# Shaping a nanobody against a DUF5678 protein

The starting design is a nanobody (VHH) that lays its CDR loops across helices and a neighbouring strand of a DUF5678 domain-containing protein from a Candidatus Lokiarchaeota archaeon. All structures and binding effects here are computed, and only experiments could confirm them.

Target: MDILNELGVDENRLTEIVKIHDESIRWMYENKKEIQELYAGKFIAIYNNEVIANHVNKTILFNKLKEKYSPQEVEEIFIDFINPKGYILIL

Starting design: QVQLVESGGGLVQSGDSLRLSCTASGRSIKYYIMGWYRQAPGKRRELVADISPGGIINYADSVKGRFTISRDNTKDTVYLQMNSLKPEDTAVYYCNARLTALNLDYWGKGTQVTVSS

Here is the predicted structure of the unmutated complex.
């Protein structure tokens, strides 16, 4: 609760965001091979069951999203790193 | 803010089972994607399994059918049941909690799993 208060997100909104992210995660895993092939080594942004942006640098990706989408939409966008095939580098 | 403590590692023989636990202190794991990663000597850290807040699970191909991830949000604990262990499963196993939209990403210190032939 205290970390959520520090970030200014109430629990009802966070529950909604997490449900939206869960759908994006499901879609990502349903398309795992294709996404791996296209985006290995990159951060991707998923919204409405579509990869809407990608970049090797997470900060640049966030900045691009903030320029194009409202703050509420940015919260709903699911961002994840796509590890290279054959091994995983966690950054 | 979030501390993750892994337990359950050890030395076992090929074919044995182990159950790893990871308990989060001071925070609910309810909203986090929880995961297990491992790193063998001289190798890069790799995803073993993760589980989303809504229960969507992904496994590395090398462990599918042998390992099972689960979570208990009432105990703020995530588990990895490791069956039919092989020497190539030898690694330090790390717990991870992430909520990427809020840029929150936490790691445990790891627990050693060693599988002898």
């Amino acid at each position: 609760m205290d970390i959520l208060n520090e970030l200014g997100v109430d629990e009802n909104r966070l529950t909604e965001i997490v449900k939206i992210h869960d759908e994006s995660i499901r879609w990502m895993y349903e398309n795992k091979k294709e996404i791996q092939e296209l985006y290995a080594g990159k951060f991707i942004a998923i919204y409405n069951n579509e990869v809407i942006a990608n970049h090797v640098n997470k900060t640049i990706l966030f900045n691009k999203l903030k320029e194009k989408y409202s703050p509420q939409e940015v919260e709903e966008i699911f961002i994840d790193f796509i590890n290279p095939k054959g091994y995983i580098l966690i950054l | 803010q979030v501390q993750l403590v892994e337990s359950g590692g050890g030395l076992v023989q090929s074919g044995d089972s182990l159950r790893l636990s990871c308990t989060a202190s001071g925070r609910s794991i309810k909203y986090y994607i929880m995961g297990w990663y491992r790193q063998a000597p001289g190798k890069r850290r790799e995803l073993v399994a993760d589980i989303s807040p809504g229960g969507i699970i992904n496994y590395a191909d090398s462990v599918k059918g042998r390992f099972t991830i689960s979570r208990d949000n009432t105990k703020d604990t995530v588990y990895l049941q490791m069956n039919s262990l092989k020497p190539e499963d030898t690694a330090v196993y790390y717990c991870n909690a992430r909520l990427t939209a809020l840029n929150l990403d936490y790691w445990g210190k790891g627990t050693q799993v060693t599988v002898s032939s």

Numbering is sequential along each chain, not by an antibody scheme. The binder's CDR1 meets the target's early helices, CDR2 sits over target Val18 to Lys32, and CDR3 spans target Val9, Leu14 and Asp80. Every mutation is in the binder, and each mutant is compared with the current lead, initially the starting design.

## The CDR2 flank and CDR3

Problem: Binder Ile57 only grazes target Tyr29. What is the predicted effect of p.Ile57Thr on binding?

Solution: Positive, and this mutant becomes the current lead. Threonine also just grazes Tyr29, but the binder repositions, bringing its Asp50 against target Tyr29 and its Ser52 against target Ile25. The gain may come from that resettling.

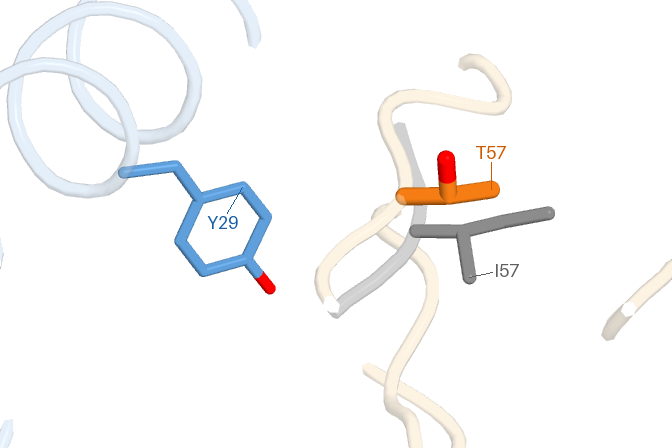
Close-up of p.Ile57Thr near target Tyr29, with the old side chain gray, the new one orange and target residues blue. Each close-up shows one of several predicted models, with close polar atoms joined by dashes; the text goes by what most predictions agree on, which may be fewer bonds.

Problem: Binder Leu102 lightly brushes target Ile3, Leu4 and Lys58. How does p.Leu102Ser affect the computed favourability of binding?

Solution: It falls sharply. Serine barely reaches target Leu7, the pose changes, and binder Tyr31 leaves target Leu4. A small polar residue probably suits this greasy patch poorly.

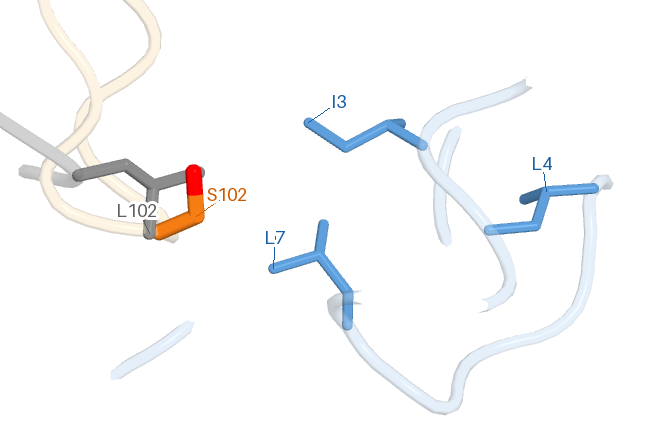
Close-up of p.Leu102Ser with target Ile3, Leu4 and Leu7.

Problem: Binder Thr100 rests against target Phe43, Ile79 and Asp80, and hydrogen-bonds to target Lys58 and Asp80. Going by the prediction, would I regret ordering p.Thr100Pro?

Solution: No, predicted binding improves, and this becomes the current lead. In a shifted pose, proline trades those contacts for packing on target Phe78, while binder Tyr31 gains a hydrogen bond to target Thr15. The ring may hold CDR3 in a helpful shape.

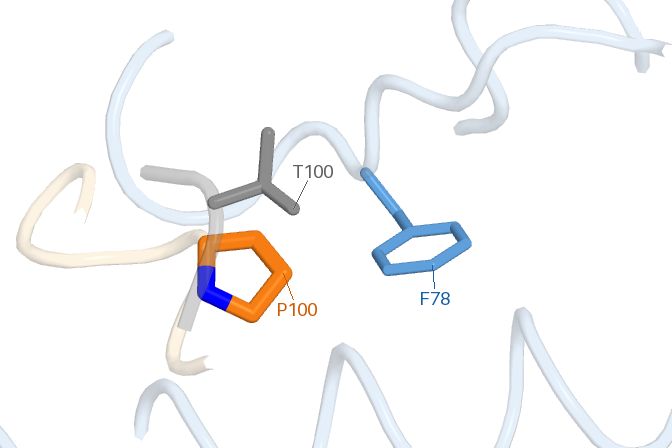
Close-up of p.Thr100Pro with target Phe78, the old binder laid onto the new pose.

## Loop contacts along the helices

Problem: Binder Ile56 lies against target Ile25, Arg26 and Tyr29. What is the predicted effect of p.Ile56Thr?

Solution: Neutral, so the current lead stays. Threonine keeps only Arg26, suggesting that isoleucine's extra hydrophobic contact contributes little.

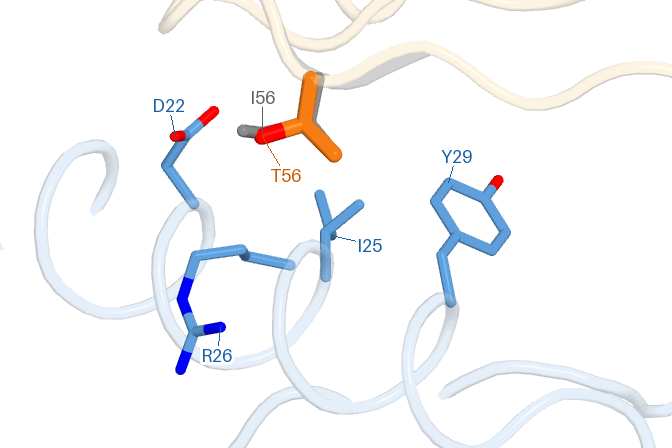
Close-up of p.Ile56Thr with target Asp22, Ile25, Arg26 and Tyr29.

Problem: Binder Tyr31 hydrogen-bonds to target Glu11 and Thr15 and covers Leu14, Thr15 and Val18. What does p.Tyr31Ala do to the modelled favourability of binding?

Solution: It drops steeply. Alanine merely skims target Ile3, Leu14 and Val18, and binder Leu102 loses target Val9 and Leu14. Tyrosine likely anchors this region, its ring covering nonpolar surface and its hydroxyl meeting polar groups.

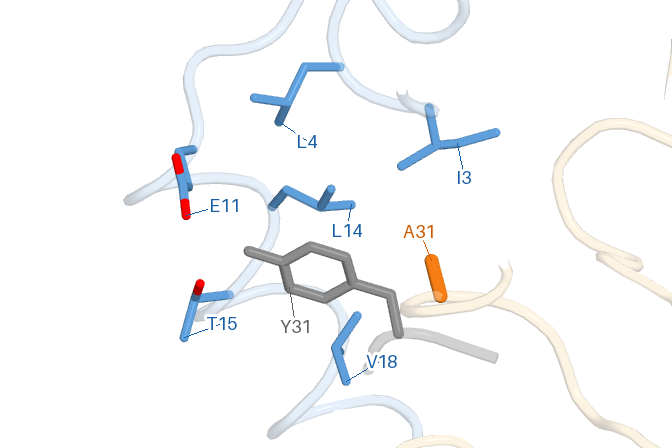
Close-up of p.Tyr31Ala with target Glu11, Leu14, Thr15 and Val18.

Problem: Binder Ala101 makes faint contact with target Leu14, Ile17 and His21. Would the prediction make me regret ordering p.Ala101Gln?

Solution: Probably; modelled binding worsens. Glutamine packs against target His21 and hydrogen-bonds to the backbone of target Ile77 and Ile79, but binder Tyr31 loses its bonds to target Glu11 and Thr15. Accommodating the longer side chain may disturb that anchor.

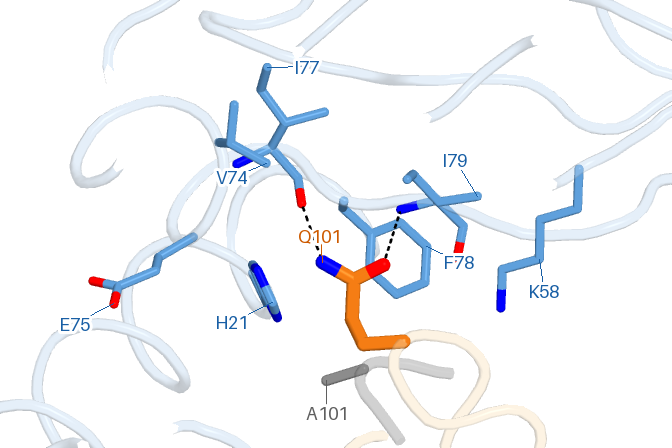
Close-up of p.Ala101Gln with target His21, Ile77 and Ile79, the old binder laid onto the new pose.

Problem: Binder Asn58 leans on target Tyr29 and hydrogen-bonds to target Lys32. What effect is p.Asn58Arg expected to have on binding?

Solution: Strongly negative. Arginine bonds to target Tyr29 and forms a salt bridge with target Asp80, but the Lys32 bond goes, the binder moves, and its Tyr31 leaves target Thr15. The new charge pair apparently cannot repay that displacement.

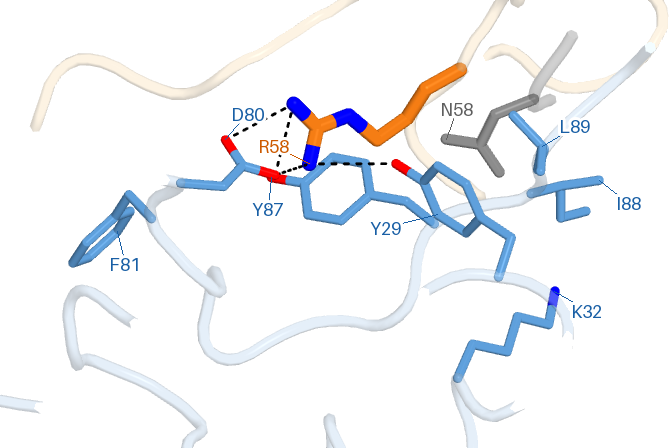
Close-up of p.Asn58Arg with target Tyr29, Lys32 and Asp80.

Problem: Binder Lys30 barely reaches target Glu11. How does the computed favourability of binding respond to p.Lys30Arg?

Solution: It is essentially unaffected, and lysine stays. Arginine forms a salt bridge with Glu11, but competition from water may leave little net benefit.

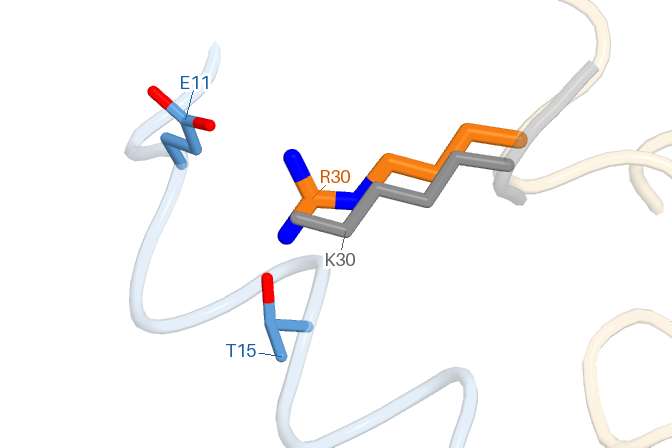
Close-up of p.Lys30Arg with target Glu11 and Thr15.

## The edges of CDR2 and the strand contact

Problem: Binder Tyr59 hydrogen-bonds through its backbone to target Lys32. Is p.Tyr59Phe an order I'd regret, as modelled?

Solution: Not really; predicted binding is about the same, and the current lead stands. Phenylalanine keeps the backbone bond, so the hydroxyl seems dispensable.

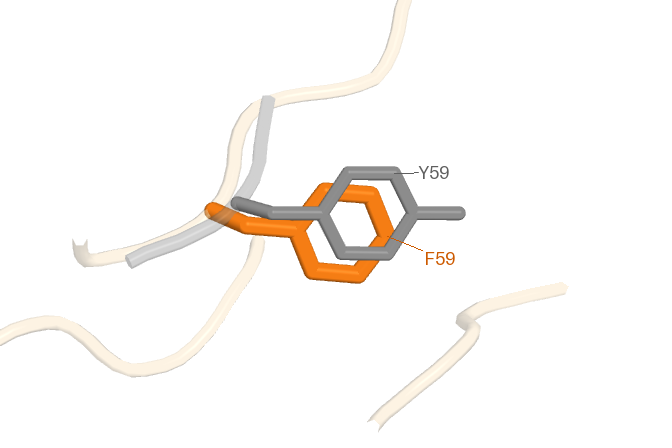
Close-up of p.Tyr59Phe, with no target residue near enough to draw.

Problem: Binder Gly55 just brushes target Asp22. What is the predicted effect of p.Gly55Tyr?

Solution: Neutral, and glycine is retained. Tyrosine makes the same faint contact, so its ring presumably points away from the target.

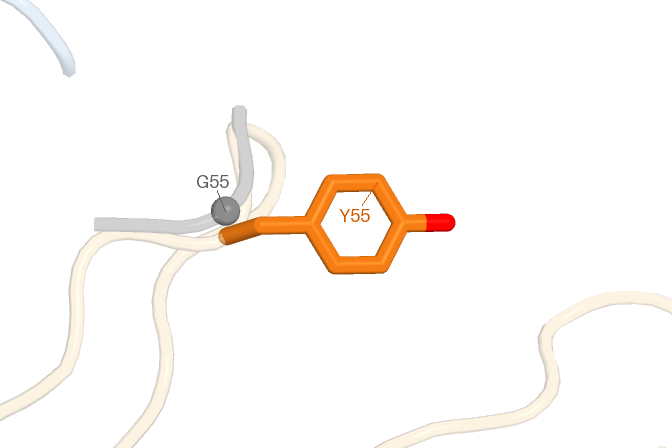
Close-up of p.Gly55Tyr, with no target residue near enough to draw.

Problem: Binder Pro100 sits against target Phe78. How does p.Pro100Leu affect the predicted favourability of binding?

Solution: It goes down. Leucine only skims target Ile79 and Asp80, and binder Leu102 loses target Val9 and Leu14. Proline's advantage over both threonine and leucine suggests that loop shape matters more than hydrophobicity alone.

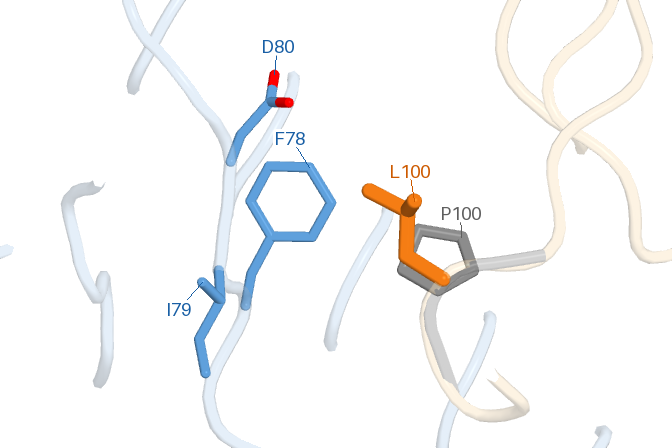
Close-up of p.Pro100Leu with target Phe78, Ile79 and Asp80.

## The CDR2 turn

Problem: Binder Pro53 rests on target Val18. On the computed evidence, would I regret ordering p.Pro53Arg?

Solution: Probably; predicted binding gets worse. Arginine still meets Val18, while binder Ile56 slips from target Ile25 toward Asp22. The contacts explain little, though the turn may miss proline's rigidity.

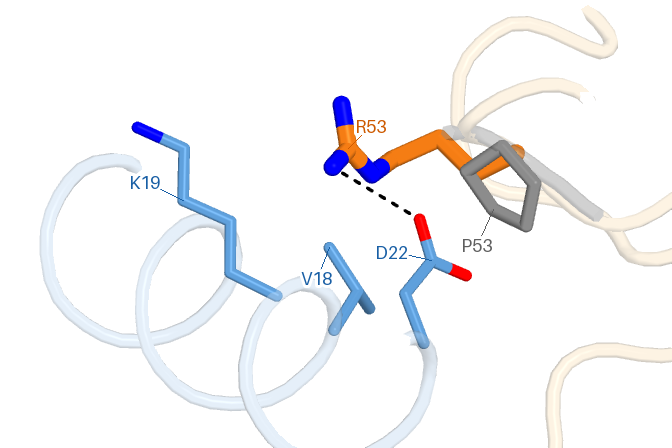
Close-up of p.Pro53Arg with target Val18, Lys19 and Asp22.

Problem: At the same contact between binder Pro53 and target Val18, what is the predicted effect of p.Pro53Ile?

Solution: Strongly negative. Isoleucine gains a backbone hydrogen bond to target Asp22 but loses Val18, and binder Tyr31 stops packing on target Thr15 and Val18. With charged and hydrophobic replacements both faring worse, proline's compact ring probably matters.

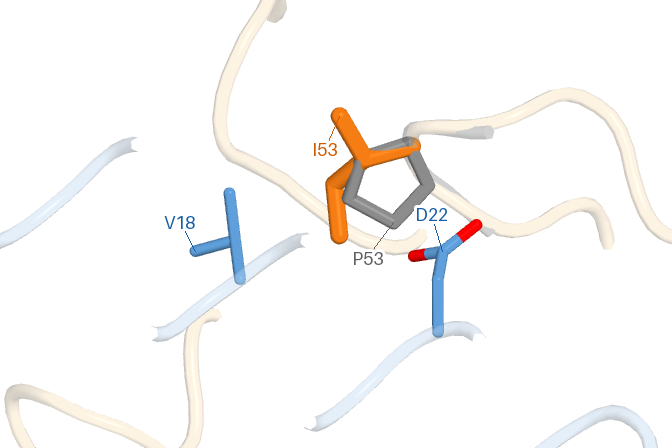
Close-up of p.Pro53Ile with target Val18 and Asp22.

Problem: Binder Ser52 hydrogen-bonds to target Asp22 and nestles against target Ile25. What happens to the modelled favourability of binding with p.Ser52Arg?

Solution: It falls a long way. Arginine keeps Ile25 but exchanges the Asp22 bond for a salt bridge to target Asp80. The pose rearranges and binder Tyr31 loses target Thr15, suggesting too little room for so long a side chain.

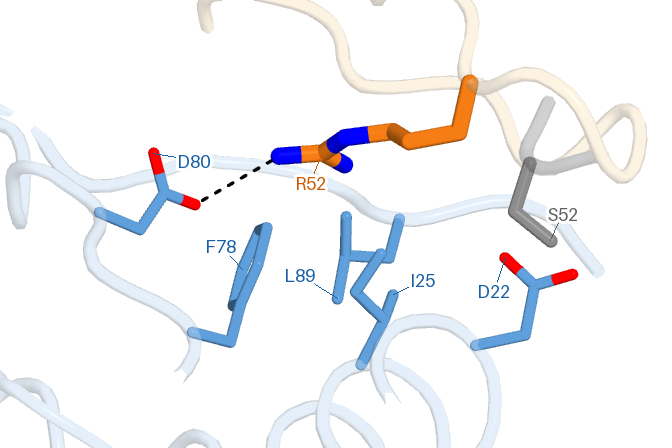
Close-up of p.Ser52Arg with target Asp22, Ile25 and Asp80.

Problem: The backbone of binder Gly54 hydrogen-bonds to target Asp22. Judging by the model, would I regret ordering p.Gly54Pro?

Solution: Very likely; predicted binding is much worse. Proline presses against Asp22 but has no backbone NH to donate. Binder Ser52 also loses its bond to Asp22, and binder Tyr31 leaves target Thr15. The turn probably depends on its polar grip on that aspartate.

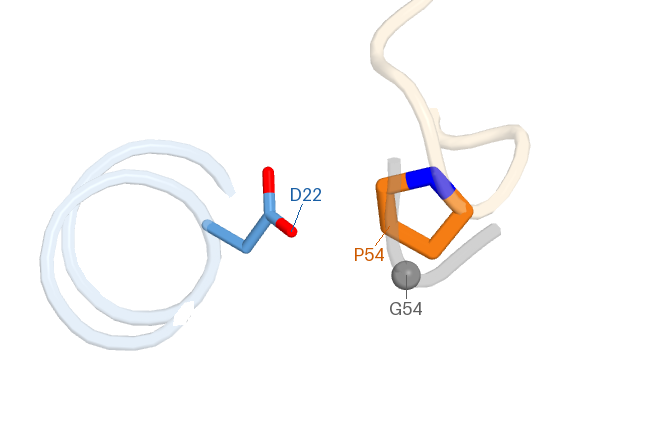
Close-up of p.Gly54Pro with target Asp22.

Problem: Binder Ile56 contacts target Ile25, Arg26 and Tyr29. What is the predicted effect of p.Ile56His?

Solution: Positive, and this becomes the current lead. Histidine keeps Arg26 and Tyr29 and adds a hydrogen bond to target Asp22. In the binder's framework, Arg45 and Trp107 gain target Ile88, and Leu47 forms a backbone bond with target Gly86. Since threonine was neutral, polarity alone seems insufficient; a ring that both packs and reaches Asp22 may be what helps.

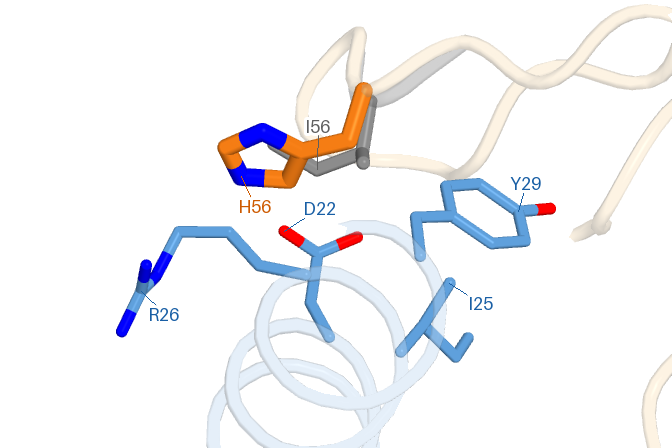
Close-up of p.Ile56His with target Asp22, Ile25, Arg26 and Tyr29.

## What the target wants from a binder

The best design overall carries p.Ile57Thr, p.Thr100Pro and p.Ile56His. It is predicted to bind far better than the start, with a confidently modelled interface.

Final design: QVQLVESGGGLVQSGDSLRLSCTASGRSIKYYIMGWYRQAPGKRRELVADISPGGHTNYADSVKGRFTISRDNTKDTVYLQMNSLKPEDTAVYYCNARLPALNLDYWGKGTQVTVSS

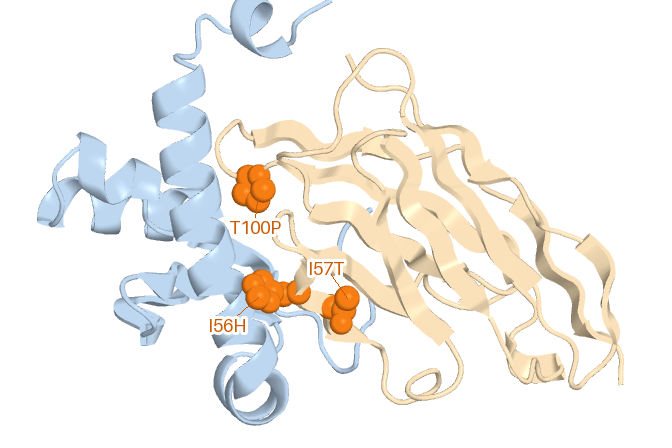
The whole final complex, with the target pale blue, the binder pale orange and the side chains that differ from the start as orange spheres.

The predictions favor tyrosine at binder position 31, covering target Leu14 and Val18 while bonding to Glu11 and Thr15. Around target Asp22 they favor a compact turn rich in hydrogen-bond donors: binder Ser52, Pro53, Gly54 and His56, followed by Thr57. Binder Asn58 suits target Tyr29 and Lys32. In CDR3, they favor proline at 100 against target Phe78, a small residue at 101, and hydrophobic Leu102 against target Leu7, Val9 and Leu14.

The substitutions tried at binder positions 30, 55 and 59 make little predicted difference. The models argue against shrinking binder Tyr31 or Leu102, replacing either of these prolines, removing the backbone donor at 54, or putting arginine at 52 or 58, where a new salt bridge to target Asp80 comes at the expense of the existing fit.